A phenylalanine on a strand near the N terminus was the only aromatic residue at this site on the Klebsiella translocation protein TolB, represented here by what may be a single domain. The binder was a 64-residue minibinder that met the target with a helix and several strands. All structures were predicted, and every binding outcome was computed from them rather than measured.

Target sequence: MAFALSKTGSLNLYVMDLGSGQIRQVTNGRSNNTEPSWFPDSQNLAFTSDQAGRPQVYKVNINGGTPQRITWEGSQNQDADVSADGKTMVMVSSAGGQQHIAKQDLETGGVQVLSSTFFRRNAKSGT

Starting binder sequence: MTEEERRAELAKEVARKVIEELKEEAGDDPEDYEVEFVSRKKGGRYSFTFRLRLGGKTFYLYIN

The two are predicted to dock like this:
């Protein structure tokens, strides 16, 4: 089980062994690290980090190492969902103030837009 | 039991273990803590937010 917790003053990622209940910290530092998604190897997480100034998706091994940035297209990328085969991920991607659902090939880095622009005015239930 | 309810129960179990860990690290064992729980569904996935108040500190816990 992976989760984000503000124990260190900012959000960092932790993993819990559900059998033993043991918890360990996976990420550290002052950026906010959220929205973990497992790779199928059960050893790596994709996650959203603002350490580059704007949200981007990073990959980290839960046993140690420095997170590596894996999204480089668009101004922001967040809320990644790694595919069951680990070869692609889908995420919320922003460019020019527009948000889209995008799919990234994790081998090549190629990005494909999957949906048209979401149009959500600051709409109210009362309208 | 729905899938949302099953995932919510797992998330609450995880939150209880997190609270226990935080209590042990603080060295105090406050009898009172407050938990605010919110569930959401995003793109066919459930996410759970807990706001924990413990010993005068506030912690945010996010479980997907």
């Amino acid at each position: 089980m992976a989760f984000a917790l503000s124990k260190t003053g900012s959000l960092n990622l932790y993993v819990m062994d559900l059998g033993s209940g043991q918890i360990r910290q996976v990420t550290n530092g002052r950026s906010n690290n959220t929205e973990p998604s497992w790779f199928p190897d059960s050893q790596n997480l994709a996650f959203t980090s603002d350490q580059a100034g704007r949200p981007q998706v990073y990959k980290v091994n839960i046993n140690g190492g420095t997170p590596q940035r894996i999204t480089w297209e668009g101004s922001q990328n967040q809320d990644a969902d790694v595919s069951a085969d680990g070869k692609t991920m889908v995420m919320v991607s922003s460019a020019g103030g527009q948000q889209h659902i995008a799919k990234q090939d994790l081998e090549t880095g190629g990005v494909q837009v999957l949906s048209s622009t979401f149009f959500r005015r600051n709409a109210k239930s009362g309208t | 039991m729905t899938e949302e309810e099953r995932r919510a129960e797992l998330a609450k179990e995880v939150a209880r273990k997190v609270i226990e860990e935080l209590k042990e690290e603080a060295g105090d064992d406050p009898e009172d803590y407050e938990v605010e729980f919110v569930s959401r569904k995003k793109g066919g996935r459930y996410s759970f937010t807990f706001r924990l108040r413990l010993g005068g500190k506030t912690f945010y816990l996010y479980i997907n």

In the starting model, the binder's helix lay across target Met1, Phe3, Leu5 and Met16, and its third strand paired with the target backbone at Ala4 and Ser6. Salt bridges reached target Lys7, Asp79 and Asp81. Each candidate carried mutations in the binder and was compared with the running best, initially this starting design.

Swapping in glutamate in place of Val14, tyrosine in place of Lys17 and valine in place of Tyr60 gave a weaker predicted binder. The model could not place it reliably. Val14 had rested against target Met1, Phe3 and Met16, so a charge on that nonpolar patch was a plausible cause, although the other mutations could have contributed.

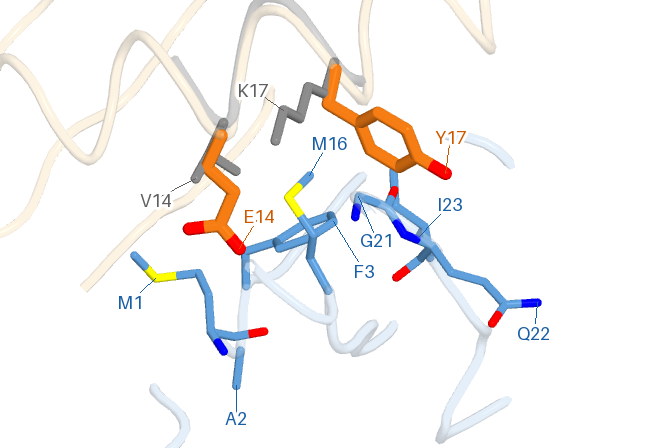
Tyr17 and Glu14, overlaid on the earlier pose near target Met1, Phe3 and Met16, with old side chains gray, new ones orange and target residues blue. Throughout, dashed lines are the polar contacts of just the one model drawn; the text follows the consensus of the predictions, so the two can differ.

Given tyrosine in place of Phe37 and isoleucine in place of Tyr62, the model expected improved binding. Position 37 made no lasting contact with either side chain, while Ile62 kept the backbone hydrogen bond to target Ala4 and the packing against Leu11. The binder shifted, losing contacts from Leu10 and Tyr60, but Arg45 gained a salt bridge to target Asp79 and hydrogen bonds to the Pro36 and Ala80 backbone. That repositioning may have explained the gain. This candidate became the running best.

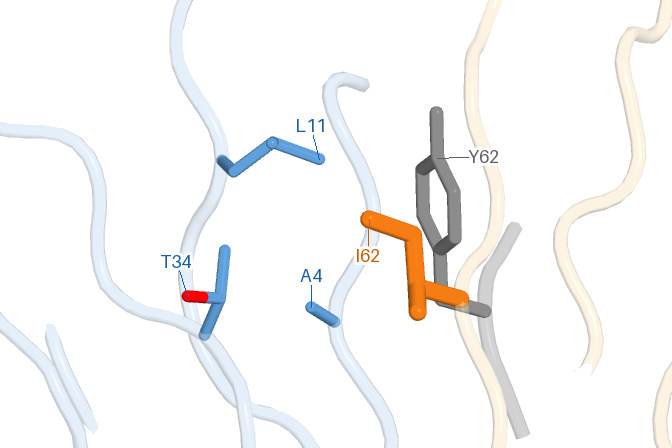
Isoleucine in place of Tyr62, beside target Ala4 and Leu11.

With lysine in place of Arg40, isoleucine in place of Arg45 and valine in place of Ile62, the binder was expected to bind far less tightly. No dependable pose emerged. Arg40 had only grazed target Glu35, but isoleucine could not reproduce the polar bonds of Arg45 around target Asp79, and valine offered less bulk toward target Leu11.

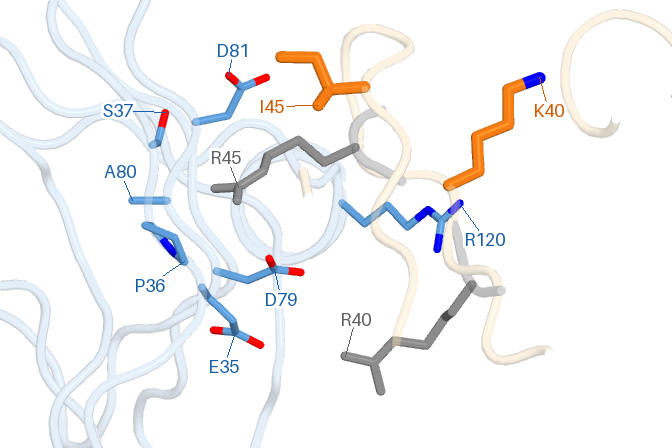
Isoleucine in place of Arg45 and lysine in place of Arg40, near target Glu35, Pro36, Asp79 and Asp81.

Swapping in glycine in place of Glu25, lysine in place of Arg45 and serine in place of Phe59 left predicted binding much like that of the running best. In a shifted pose, Gly25 lost the salt bridge to target Lys7, and Ser59 merely brushed that residue. Lys45 gave up arginine's backbone hydrogen bonds but still paired with target Asp79, suggesting that charge was the important feature there. The candidate was not retained.

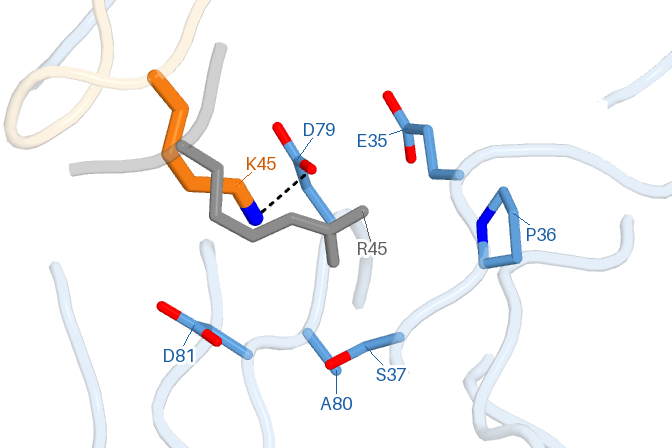
Lysine in place of Arg45, near target Pro36, Asp79 and Asp81.

Given arginine in place of Glu4, alanine in place of Lys17, glutamine in place of Glu36 and tryptophan in place of Phe59, the model expected diminished binding. Positions 4 and 36 stayed clear of the target, Ala17 still touched target Met16, and Trp59 reached target Leu5 as well as Lys7. These contacts did not explain the decline.

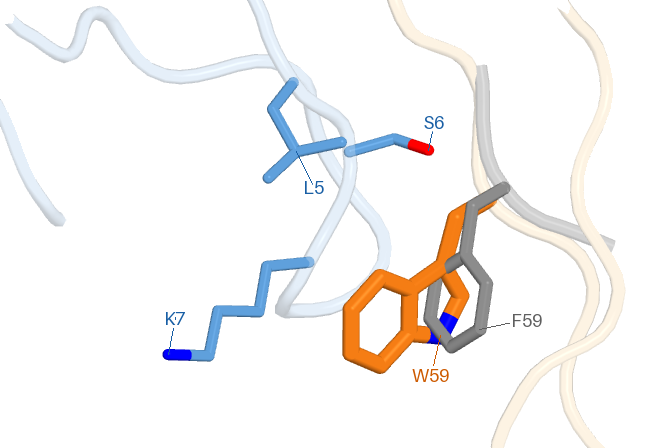
Tryptophan in place of Phe59, beside target Leu5, Ser6 and Lys7.

With methionine in place of Lys17, lysine in place of both Glu25 and Glu36, and methionine in place of Phe59, the binder was expected to bind much less tightly. Its placement was uncertain. Glu25 had paired with target Lys7, against which Phe59 had also packed. Since glycine had been tolerated at position 25, repulsion between lysines was a likelier explanation than loss of the salt bridge alone.

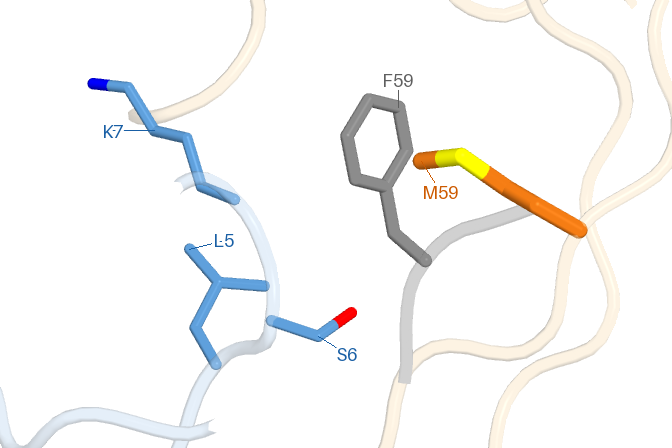
Methionine in place of Phe59, overlaid on the earlier pose near target Leu5 and Lys7.

Swapping in leucine in place of Arg40 and aspartate in place of Leu61 produced a far weaker predicted binder. The model settled on no convincing complex. Arg40 had been marginal, whereas Leu61 had nestled against target Phe3 and Leu5. Burying a carboxylate there would probably have cost its hydration without supplying a charged partner.

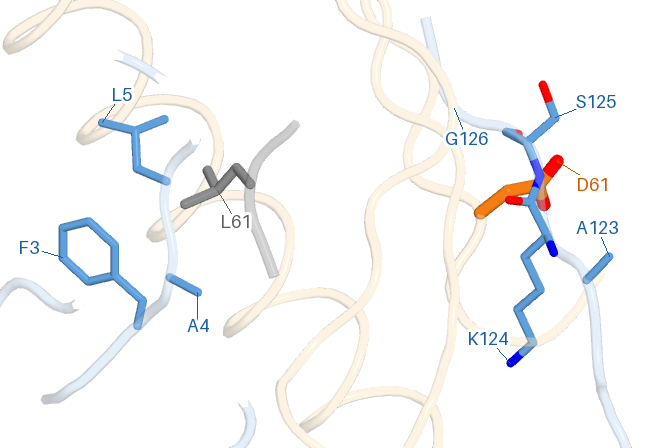
Aspartate in place of Leu61, overlaid on the earlier pose near target Phe3 and Leu5.

Given asparagine in place of Lys17, arginine in place of Gly43, valine in place of Ser47 and aspartate in place of Tyr60, the model expected stronger binding. Asn17 stayed against target Met16, Val47 remained off the interface, and Asp60 preserved the strand pairing with target Ser6. Where loop residue Gly43 had made no lasting contact, arginine formed salt bridges to target Asp79 and Asp81 and a hydrogen bond to the Asp79 backbone, a plausible source of the gain. As the binder moved, Glu21 paired with target Lys7, Leu10 returned to target Met1, and Arg45 traded its backbone hydrogen bonds for a salt bridge to Asp81. These mutations were carried forward.

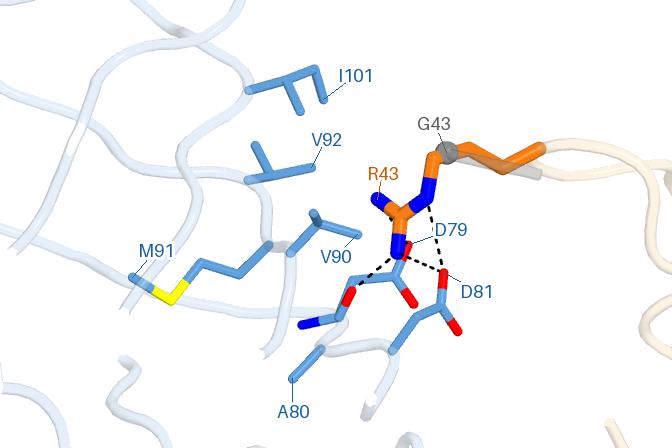
Arginine in place of Gly43, beside target Asp79, Ala80 and Asp81.

With alanine in place of Val18, alanine in place of Lys42 and lysine in place of Phe59, the binder was expected to bind far less tightly. No reliable arrangement was found. Val18 had covered target Phe3 and Leu5, Lys42 had paired with target Glu35 and Asp79, and Phe59 had lain against target Lys7. Reduced packing, lost salt bridges or charge repulsion could each have been responsible.

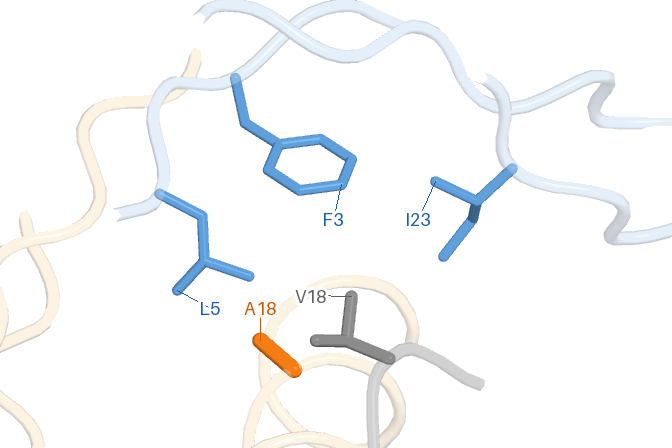
Alanine in place of Val18, near target Phe3, Leu5 and Ile23.

Swapping in leucine in place of Phe59 and valine in place of Ile62 yielded a much weaker predicted binder. Leu59 packed against target Leu5 instead of Lys7, and Val62 kept its backbone bond to target Ala4 but no longer reached Leu11. The pose changed, separating Val14 from target Phe3 and Glu21 from target Lys7. Both candidates containing Val62 had fared badly, hinting that it was too short, though it was never tested alone.

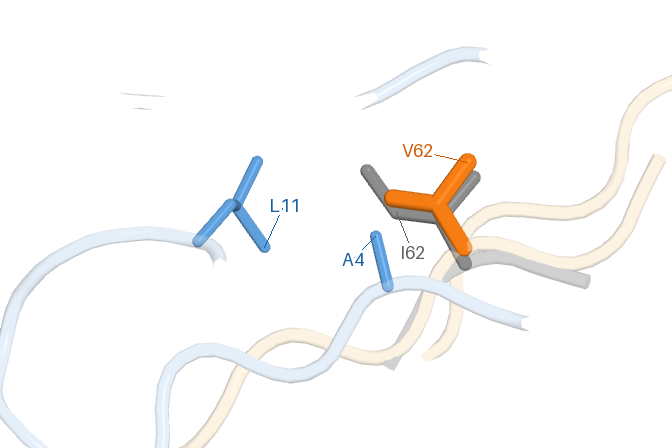
Valine in place of Ile62, near target Ala4 and Leu11.

Given phenylalanine in place of Leu10, proline in place of Val14, glycine in place of Val18 and methionine in place of Leu22, the model expected sharply diminished binding. It offered no trustworthy pose. The original residues had formed the helix face running from target Met1 across Phe3 to Lys7. Proline and glycine both tend to destabilize helices, so the fold may have suffered along with the packing.

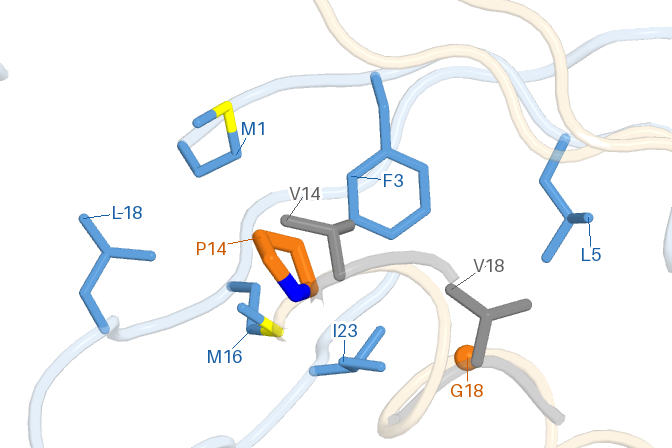
Proline in place of Val14 and glycine in place of Val18, overlaid on the earlier pose near target Phe3, Leu5 and Met16.

With aspartate in place of both Asn17 and Glu21, and threonine in place of Phe59, the binder was expected to bind much less tightly. Asp17 scarcely reached target Met16, and Asp21, apparently too short for the salt bridge to target Lys7, only skimmed Ile23. Thr59 packed against target Leu5 and Lys7, and Lys57 gained a hydrogen bond to the Lys7 backbone, but these evidently did not compensate.

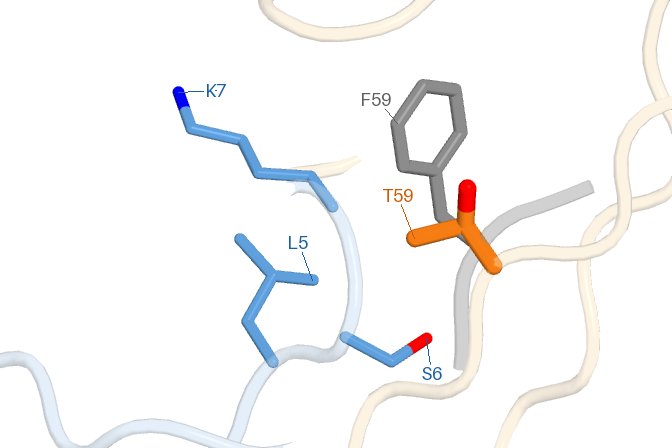
Threonine in place of Phe59, beside target Leu5, Ser6 and Lys7.

Swapping in lysine in place of Arg43 and phenylalanine in place of each of Leu10, Ile62 and Asn64 gave a far weaker predicted binder. The rings added packing against target Leu18, Ala4, Glu35 and Pro36. However, Lys43 kept only the hydrogen bond to the target Asp79 backbone. Arg45 exchanged its salt bridge to target Asp81 for backbone hydrogen bonds, and Glu21 lost target Lys7. The lost charge pairs seemed to outweigh the added packing.

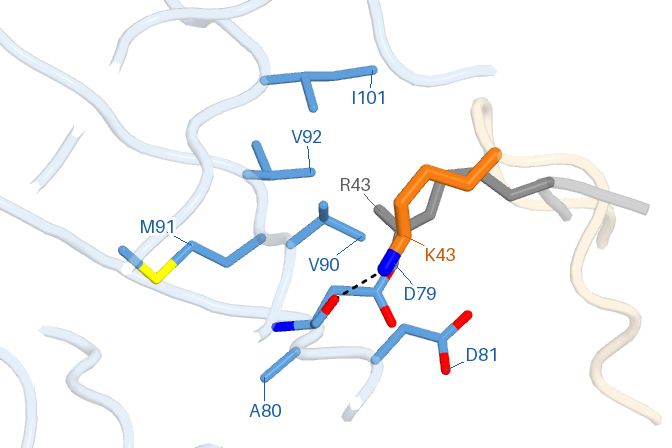
Lysine in place of Arg43, near target Asp79, Ala80 and Asp81.

Given lysine in place of Arg45, valine in place of Ile63 and glutamine in place of Asn64, the model expected improved binding. Arg45 had paired with target Asp81, whereas Lys45 bridged Asp79 as well, which may have accounted for the gain. Val63, like isoleucine, only grazed target Met1 and Phe3, and Gln64 extended a light contact with target Glu35 and Pro36 to Ala2 and Asp79. This candidate became the running best.

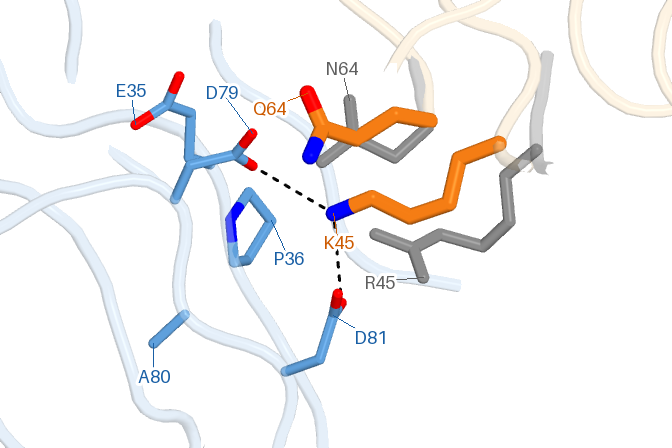
Lysine in place of Arg45 and glutamine in place of Asn64, near target Glu35, Pro36, Asp79 and Asp81.

With phenylalanine in place of Leu22, lysine in place of Arg43 and tryptophan in place of Asp60, the binder was expected to bind less tightly. This time Lys43 kept the salt bridges to target Asp79 and Asp81, and Trp60 maintained the pairing with target Ser6. Phe22 touched target Leu5 in addition to Lys7, but Glu21 lost its salt bridge to Lys7, possibly through crowding by the ring.

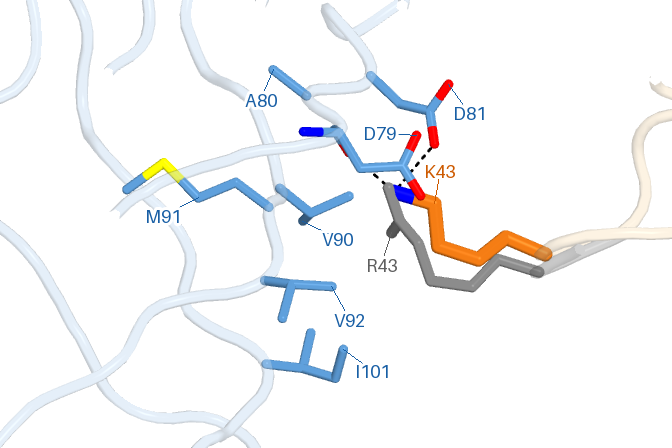
Lysine in place of Arg43, beside target Asp79 and Asp81.

Swapping in phenylalanine in place of Leu22 and asparagine in place of Gln64 produced a weaker predicted binder. Phe22 again reached target Leu5 while Glu21 parted from target Lys7, consistent with crowding. The shorter Asn64 withdrew from target Ala2 and Asp79, and Lys45 also lost Asp79, so either mutation could have been at fault.

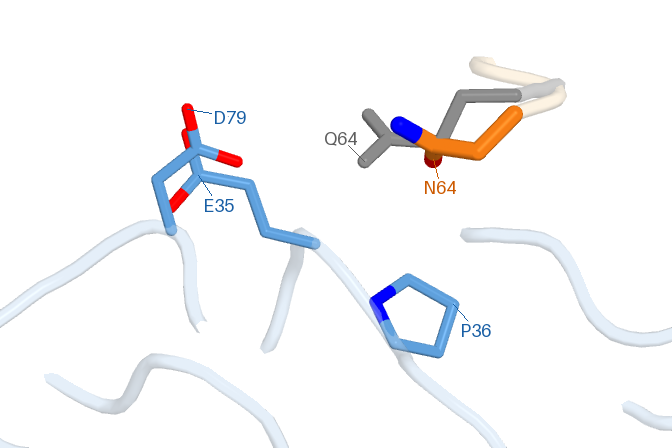
Asparagine in place of Gln64, near target Glu35, Pro36 and Asp79.

Given isoleucine in place of Val14, tryptophan in place of Arg40 and glutamine in place of Lys45, the model expected diminished binding. Ile14 covered target Met1, Phe3 and Met16 as valine had, and position 40 stayed out of contact. Neutral Gln45 forfeited the salt bridges to target Asp79 and Asp81, the likeliest cause, although Glu21 also lost target Lys7.

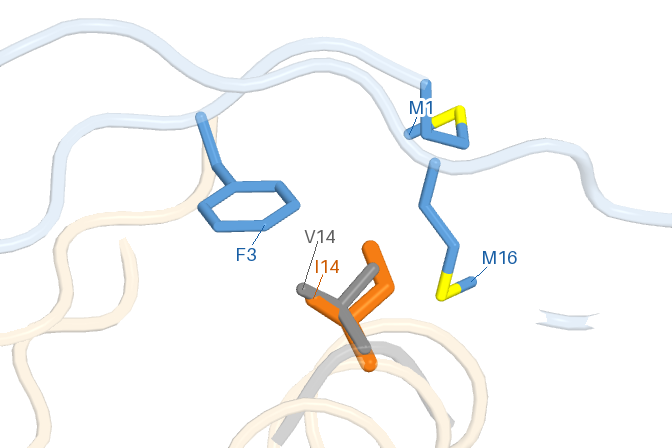
Isoleucine in place of Val14, against target Met1, Phe3 and Met16.

With methionine in place of Leu10, aspartate in place of Glu36 and phenylalanine in place of Arg40, the binder was expected to bind about as tightly. Met10 took over leucine's packing against target Met1, and positions 36 and 40 remained away from the target, which fitted the lack of change. The candidate was not retained.

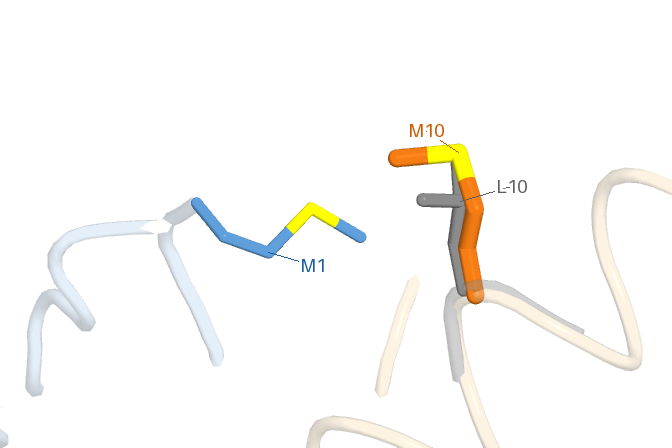
Methionine in place of Leu10, beside target Met1.

The best design overall was therefore the candidate that introduced Lys45, Val63 and Gln64, having inherited Tyr37, Ile62, Asn17, Arg43, Val47 and Asp60. It was predicted to bind far better than the starting design, and its interface was modelled with confidence.

Final binder sequence: MTEEERRAELAKEVARNVIEELKEEAGDDPEDYEVEYVSRKKRGKYVFTFRLRLGGKTFDLIVQ

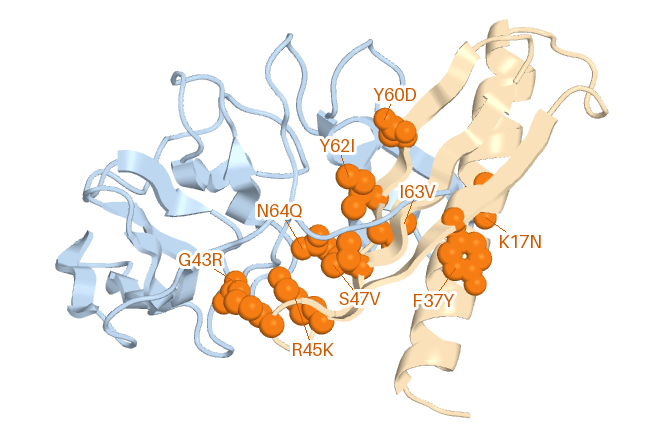
The final complex, with the target pale blue, the binder pale orange and side chains differing from the start shown as orange spheres.

Although no mutation was tested alone, the predictions favored aliphatic binder residues over the target's Met1, Phe3, Leu5 and Met16: valine at 14 and 18, leucine at 61, and leucine or methionine at 10. They favored strand pairing with target Ala4 and Ser6, with isoleucine at 62 reaching target Leu11. Opposite target Glu35, Asp79 and Asp81, they favored positive charges, best supplied by Lys42, Arg43 and Lys45. Around target Lys7, the preferred arrangement was Glu21, Leu22, Glu25 and Phe59, although a candidate with Gly25 and Ser59 held level.

The predictions argued against charges on the nonpolar patch, proline or glycine in the middle of the helix face, lysine facing target Lys7, and neutral residues at binder positions 42 and 45. They also disfavored valine at 62 and phenylalanine at 10 or 22. Added aromatic packing did not appear to make up for lost salt bridges.